Recognition of a bacterial antitoxin by an antibody Fv

The surface that this antibody covers on its target, a bacterial antitoxin, consists mostly of loops, with a small contribution from helices. It presents a histidine, a lysine and an arginine among exposed backbone groups, along with a patch formed by an aspartate, a proline and an asparagine. All structures and binding effects described here are predicted by a model, and none is an experimental finding.

Target sequence: MNERITIDANICHGKPVIKGTRVLVANILSALGSGDSIEEILNDYPNITREDIFAAIKFGGQLSRFEELPYEEKVL

Starting antibody: VH: QVQLVQSGAEVKKPGASVKVSCKASGYTFTDYYINWVRQAPGQGLEWMGDIELEDGDTQYDKKFQGRVTMTRDTSISTAYMELSRLRSDDTAVYYCARDRRGQKISYFMDVWGQGTTVTVSS VL: DIQMTQSPSFLSASVGDRVTITCRASQGIYNNLAWYQQKPEKAPKRLIYAANRLDSGVPSRFSGSGSGTEFTLTISSLQPEDFATYYCQQDYYSPYTFGQGTKLEIK

Predicted structure:
Amino acid sequence: MNERITIDANICHGKPVIKGTRVLVANILSALGSGDSIEEILNDYPNITREDIFAAIKFGGQLSRFEELPYEEKVL
Amino acid sequence: QVQLVQSGAEVKKPGASVKVSCKASGYTFTDYYINWVRQAPGQGLEWMGDIELEDGDTQYDKKFQGRVTMTRDTSISTAYMELSRLRSDDTAVYYCARDRRGQKISYFMDVWGQGTTVTVSS
Amino acid sequence: DIQMTQSPSFLSASVGDRVTITCRASQGIYNNLAWYQQKPEKAPKRLIYAANRLDSGVPSRFSGSGSGTEFTLTISSLQPEDFATYYCQQDYYSPYTFGQGTKLEIK
């Protein structure tokens, strides 16, 4: 299981962060949405990895489907 | 230039309140938190709490919960810390320090105010 | 709360000596550890962030290492201006606690 994201009230006021850091998932996603490359983000956040960025993207994708849990989604 | 300038020294009696200000300049105020740290004479540093400057959300060390209130006025780029029901062991230098939420880790408490001495005596 | 324990609390050393100060966290904090220097009647100045990253303008004789629960600050060749008190701080999990400090005197 990918546990690269932490949500804890005592870390960044409970906002989702990359595990072991105070880097907000929202800031990673916002940078990508503004057209920043993965390399630019890695330069700006030297305490995270490429895998952490992918975890942030997956987290955003999971949130967009939240209402369909706990049922398995069938991909066509 | 990035700068935090704090209000001047205060002398208070036990039971009173004190409100320390911290005015920011040289950067976008609301992109940051302000942390408050105090240091009693001859003692170490003690983190008190922080405030997210965009929305005013706060967290406090439980030692100060119920006596401390951290606020801000974004129109003048100023953060405040108010400590009530003062006692003699609240005598300390109070510092503010900035922290950029969700940004490069290099921004955590990277800039400090000059400190405000609060003396609580009968 | 995460307790931060520094050792030693007091250290006396000569100019040119290599000095090491240690900091232990009561639980894992990854690399979320900063080191500060404080001279009398001054605000603390950050030297190291993220356990091992040197702040801009800090002399290269300062270095940091460690992760998890054990961290060190090293001054490779002590200078007269390094007389100060040094603090570690974990910046991962609130309350963001400091170590009790290490007072460094140049003998």

Residues are numbered sequentially along each chain. Antibody residues are labelled heavy or light, and each variant is made from the incumbent, the best design so far.

Following light Tyr30Gln, the antibody is predicted to bind the target less tightly. The tyrosine, in the first light-chain loop, lies against target Gly20, whereas the glutamine variant cannot be placed on the target with confidence. Glycine leaves its backbone open to a flat ring, so the loss of that fit is a plausible cause. The starting design remains the incumbent.

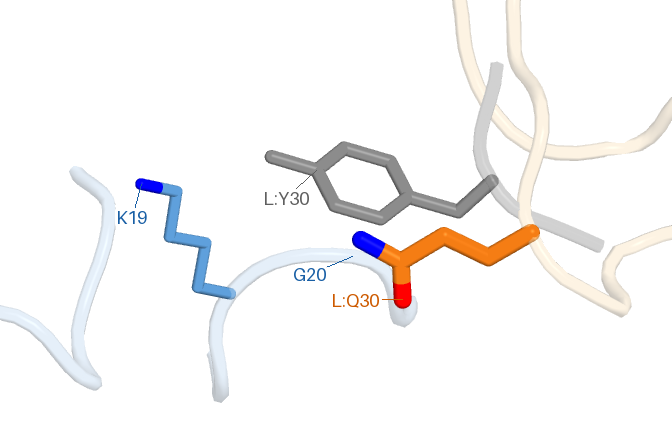
Light Tyr30Gln beside target Lys19 and Gly20, with the old side chain gray, the new one orange and target residues blue. These views use one predicted model apiece and draw its polar contacts as dashes; some don't hold up in repeat predictions, and the text doesn't count them.

Heavy Asp57Thr and light Arg53Ile, when placed in the incumbent, leave predicted binding about where it was. Each sits in the second loop of its chain. Threonine keeps the aspartate's contact with target His13 but not its hydrogen bond, and isoleucine gives up the arginine's contact with target Pro46. Light Tyr93 also leaves target Asp8 and Asn10. These contacts seem to contribute little, and neither substitution is kept.

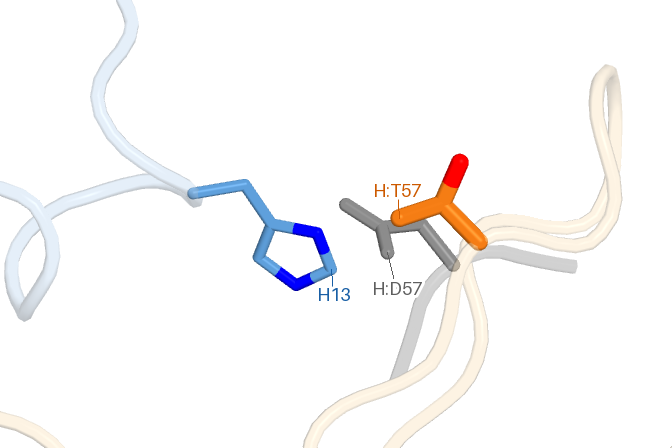
Heavy Asp57Thr beside target His13.

Relative to the incumbent, light Tyr30Ile weakens the modelled association. The ring that covered target Gly20 is gone, and no reliable arrangement of the complex emerges to show what isoleucine does instead. Since both a polar and a branched nonpolar replacement fall short, ring shape may matter more than hydrophobicity alone. The tyrosine stays.

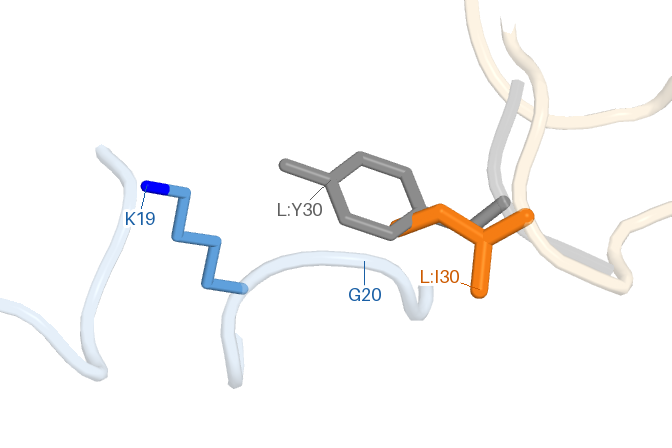
Light Tyr30Ile near target Lys19 and Gly20.

In the presence of heavy Asp57Tyr and Gln59Asn, computed binding appears essentially unaffected. Both new side chains rest against target His13, as their predecessors do, though the aspartate's hydrogen bond is lost. Elsewhere, light Asp91 gains a salt bridge to target Arg22, while heavy Arg101 meets target Cys12 and exchanges one positive target neighbour, Lys15, for another, Arg22. Gains and losses may cancel, and the incumbent stands.

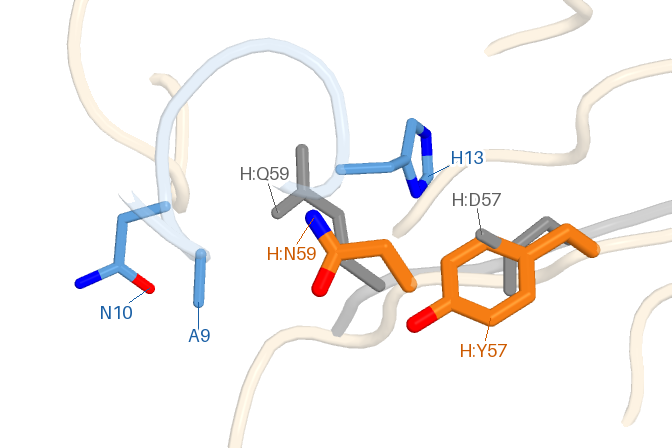
Heavy Asp57Tyr and Gln59Asn with target Ala9, Asn10 and His13.

Following heavy Gln59Asp, the antibody is expected to bind about as tightly as the incumbent. Aspartate lies against target His13 as glutamine does. The shorter side chain and added negative charge bring no new interaction, which suggests a position tolerant of different polar residues. Glutamine is retained.

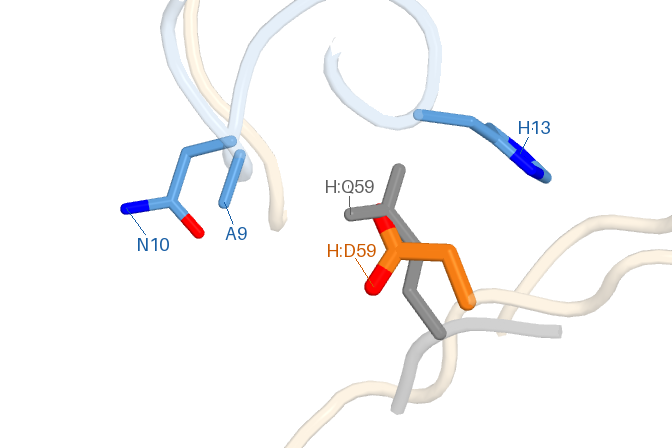
Heavy Gln59Asp with target Ala9, Asn10 and His13.

Heavy Asp57Gln, when placed in the incumbent, leaves modelled binding much the same. Glutamine only grazes target His13, and the hydrogen bond disappears. Heavy Gly102 and light Asp91 gain contacts with target Arg22, heavy Arg101 moves away from target Lys15, and light Tyr93 loses target Asp8 and Asn10. The aspartate's hydrogen bond again looks dispensable, but the substitution offers no advantage and is dropped.

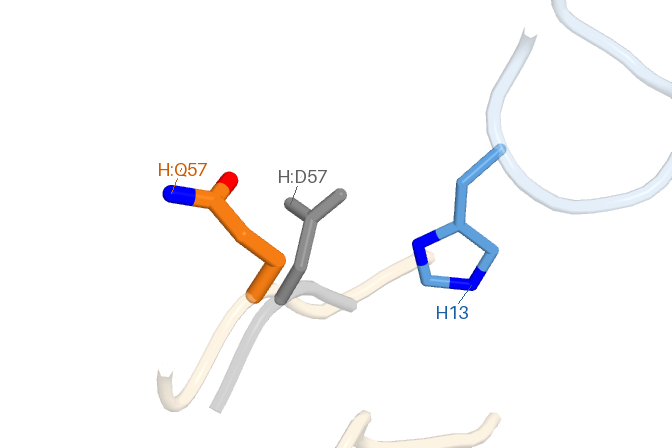
Heavy Asp57Gln beside target His13.

Relative to the incumbent, heavy Gln103Gly strengthens the predicted association. In the third heavy-chain loop, the glutamine makes only glancing contact with target Val23, Asn27 and Tyr45, and glycine still brushes the last two. The contacts do not explain the gain. Glycine may allow a more comfortable backbone turn, or spare the cost of confining a long polar side chain that has no partner. This variant becomes the incumbent.

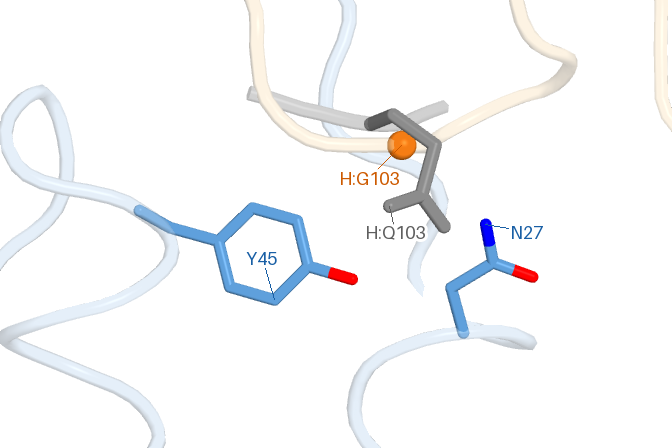
Heavy Gln103Gly near target Asn27 and Tyr45.

In the presence of light Tyr30Val and Tyr92Pro, computed binding appears greatly diminished. In the incumbent, both tyrosines meet target Gly20. Light Tyr92, in the third loop of its chain, also hydrogen-bonds to that glycine's backbone and covers target Ile11 and Thr21. Without the two rings, the model finds no dependable placement for the antibody. Proline may distort the loop as well, but the separate effects cannot be resolved. Both substitutions are rejected.

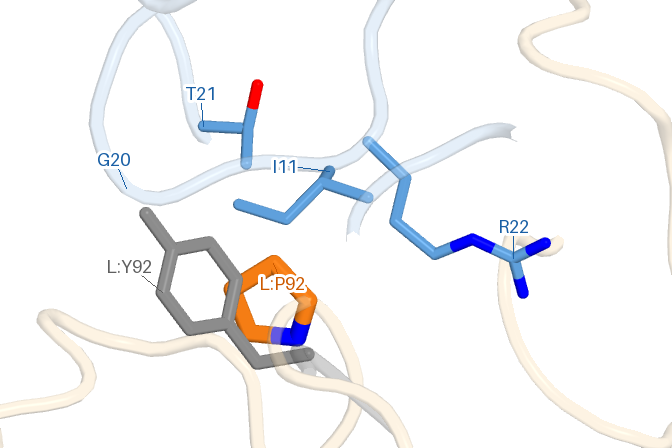
Light Tyr92Pro with target Ile11, Gly20, Thr21 and Arg22.

Following heavy Lys104Arg, the antibody is predicted to bind about as tightly as the incumbent. The lysine, in the third heavy-chain loop, lies along target Asp44 and forms a salt bridge with it. Arginine stays against that helical residue but pairs its charge with target Asp36. One salt bridge replaces another, apparently an even exchange, and lysine is kept.

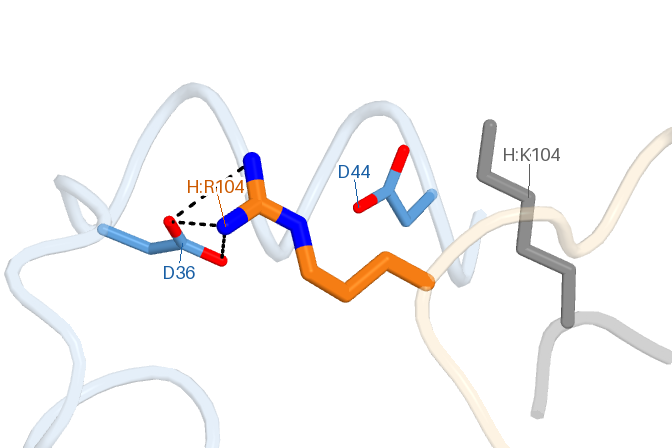
Heavy Lys104Arg with target Asp36 and Asp44, the earlier antibody superimposed on the new pose.

Heavy Ser106Glu and Phe108Gly, when placed in the incumbent, shift predicted binding favorably and by a large margin. Both lie in the third heavy-chain loop. Neither serine nor glutamate holds a lasting contact with the target, and glycine scarcely reaches target Arg22, against which the phenylalanine rested. Light Tyr92 now meets that arginine and light Ser94 settles against target Asn10, while heavy Asp57 and light Arg53 lose their packing with target His13 and Pro46, respectively.

Removing the bulky ring may let the light chain fit more closely, and glutamate may offset the positive charges of its own loop. Neither substitution is tested alone, so the credit belongs to the pair. Both pass into the new incumbent.

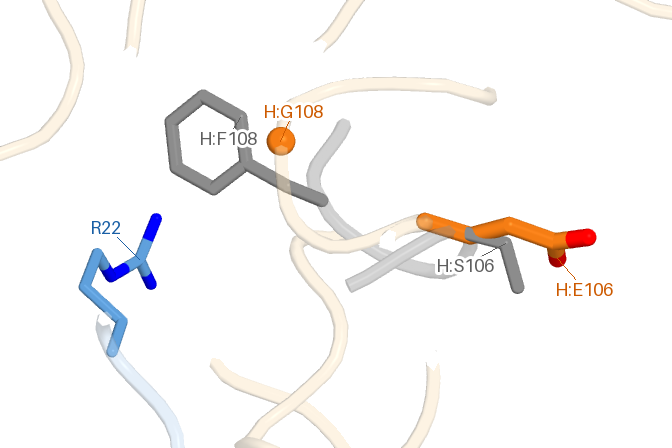
Heavy Ser106Glu and Phe108Gly with target Arg22.

Relative to the incumbent, heavy Ile105Phe with Gly108Ser weakens the computed association. Isoleucine spans target Pro46 and Asn47, whereas phenylalanine retains only the proline. Serine, like glycine, hardly meets target Arg22, but light Tyr92 loses its contact there and heavy Asp50 sits less closely against target His13. Either larger side chain could be disturbing the fit, and neither is carried forward.

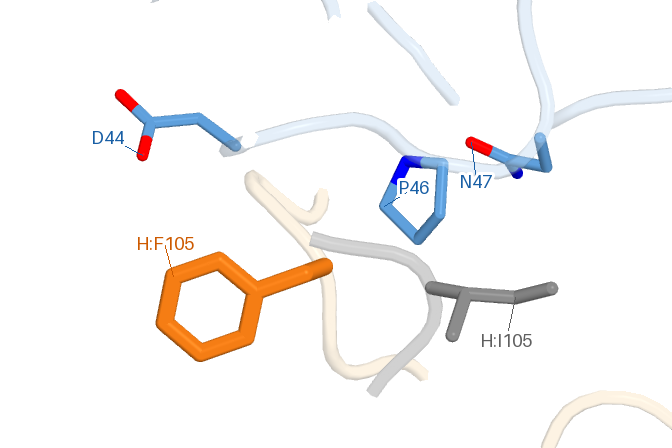
Heavy Ile105Phe near target Asp44, Pro46 and Asn47.

In the presence of heavy Tyr107Pro, modelled binding appears diminished. This third-loop tyrosine lies against target Arg22 and hydrogen-bonds to its backbone. Proline, with neither the reach nor a hydrogen-bond donor, makes no persistent contact. Light Tyr92 also parts from the arginine, and renewed contact between light Arg53 and target Pro46 apparently does not compensate. The incumbent is unchanged.

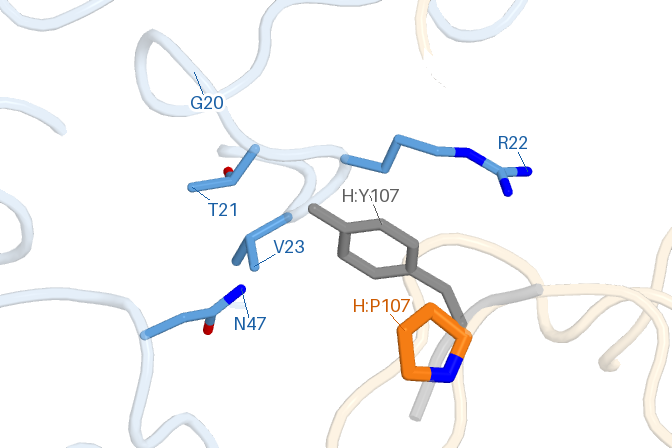
Heavy Tyr107Pro with target Gly20, Thr21, Arg22, Val23 and Asn47.

Following light Tyr93Ala, the antibody is expected to bind less tightly. The tyrosine covers target Ile11, while alanine contacts target Asn10 instead. The effect spreads to the adjacent light Tyr92, which loses its hydrogen bond to target Gly20 and its contacts with Thr21 and Arg22. The ring at light position 93 therefore seems both to shield a nonpolar side chain and to position its neighbour, and it is retained.

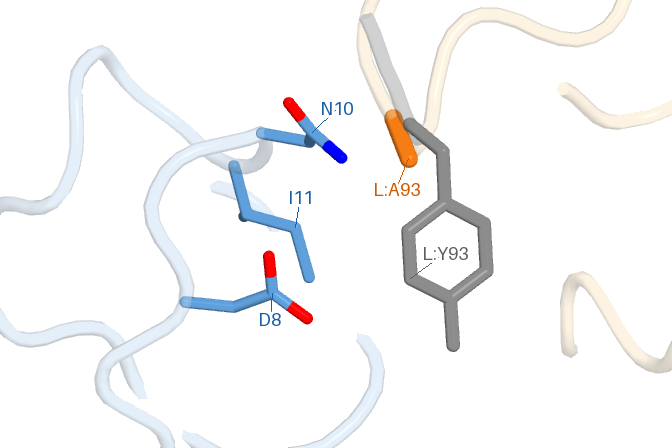
Light Tyr93Ala with target Asp8, Asn10 and Ile11.

Heavy Arg101Val, when placed in the incumbent, favorably shifts predicted binding. The arginine, in the third heavy-chain loop, only skims target Leu24 and Asn27, and valine is similarly marginal against target Lys15 and Leu24. A salt bridge from heavy Asp55 to target Lys15 is even lost, so the contacts alone do not account for the gain. Removing a positive charge may help, since earlier complexes put this arginine near target Lys15 or Arg22. The variant becomes the incumbent.

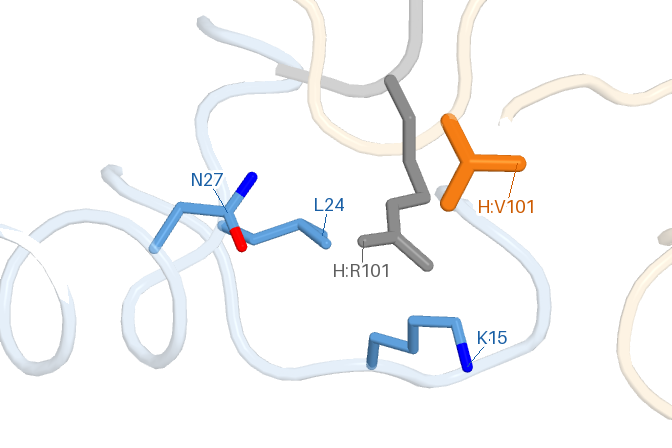
Heavy Arg101Val near target Lys15, Leu24 and Asn27.

Relative to the incumbent, heavy Tyr107Gly greatly weakens the modelled association. The ring's contact with target Arg22 and the hydrogen bond to its backbone give way to a faint touch, and heavy Lys104 loses its backbone hydrogen bond to target Asn47. Heavy Val101 gains contact with target Cys12, and heavy Gly102 and light Asp91 engage the arginine, but these do not make up the loss. Together with the proline variant, this points to a need for the tyrosine side chain, which stays.

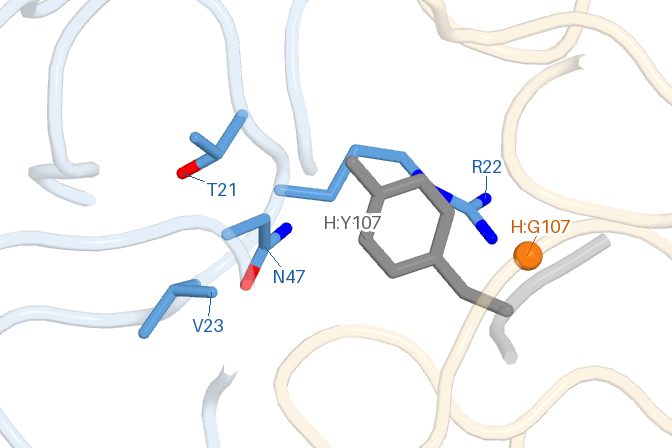
Heavy Tyr107Gly with target Thr21, Arg22, Val23 and Asn47.

In the presence of light Tyr92Ser, computed binding appears diminished. Tyrosine extends across target Ile11, Gly20, Thr21 and Arg22 and hydrogen-bonds to the glycine's backbone, whereas serine merely brushes Asn10 and Ile11. Light Ser94 gains a hydrogen bond to target Asn10, but light Asp91 loses one from its backbone to target Arg22. A hydroxyl evidently needs the ring's length and surface to serve here, and the substitution is rejected.

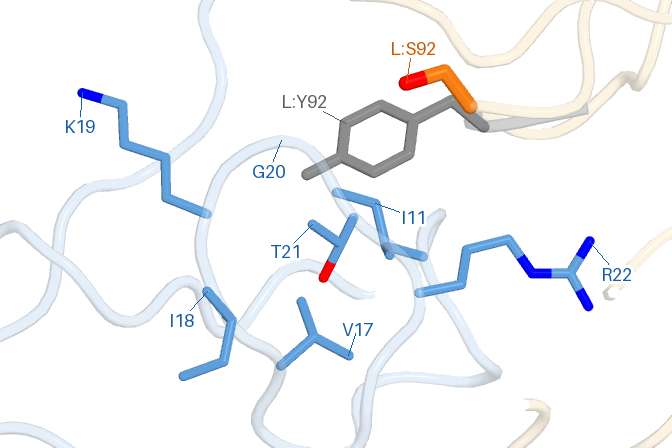
Light Tyr92Ser with target Ile11 and the stretch from Val17 to Arg22.

The best design overall carries heavy Arg101Val, Gln103Gly, Ser106Glu and Phe108Gly, all in the third heavy-chain loop. It is predicted to bind far better than the starting antibody, and its interface is modelled with confidence.

Final antibody: VH: QVQLVQSGAEVKKPGASVKVSCKASGYTFTDYYINWVRQAPGQGLEWMGDIELEDGDTQYDKKFQGRVTMTRDTSISTAYMELSRLRSDDTAVYYCARDRVGGKIEYGMDVWGQGTTVTVSS VL: DIQMTQSPSFLSASVGDRVTITCRASQGIYNNLAWYQQKPEKAPKRLIYAANRLDSGVPSRFSGSGSGTEFTLTISSLQPEDFATYYCQQDYYSPYTFGQGTKLEIK

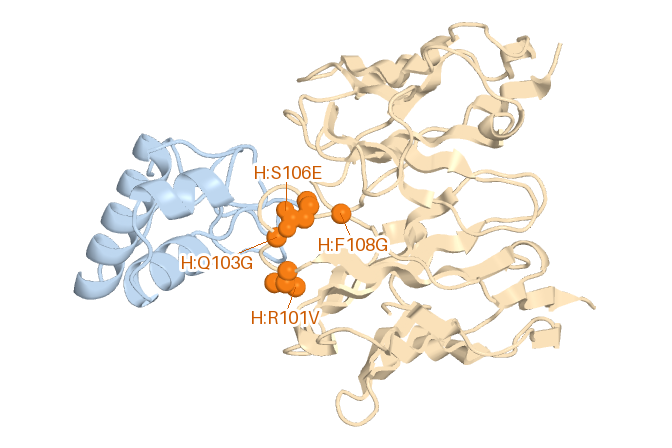
The whole final complex, with the target pale blue, the antibody pale orange and the side chains that differ from the start as orange spheres.

The predictions favor a binder that lays tyrosines over target Ile11 and the loop from Gly20 to Arg22. Heavy Tyr107 and light Tyr92 combine broad contact with hydrogen bonds to the target backbone, while light Tyr30 and Tyr93 extend the cover. Around them, heavy Asp99 and Glu52 pair with target Arg22 and Lys15, and heavy Tyr33 and Asp50 meet target His13, although no variant tests these directly. Heavy positions 57 and 59 tolerate several side chains, and heavy position 104 accepts lysine or arginine beside target Asp44.

In the rest of the third heavy-chain loop, the predictions favor less bulk and less positive charge: valine at 101, glycine at 103, and glutamate at 106 together with glycine at 108. They argue against enlarging heavy positions 105 and 108 together, against arginine at heavy position 101 near the target's basic residues, and against giving up the aromatic rings at heavy 107 or light 30, 92 and 93.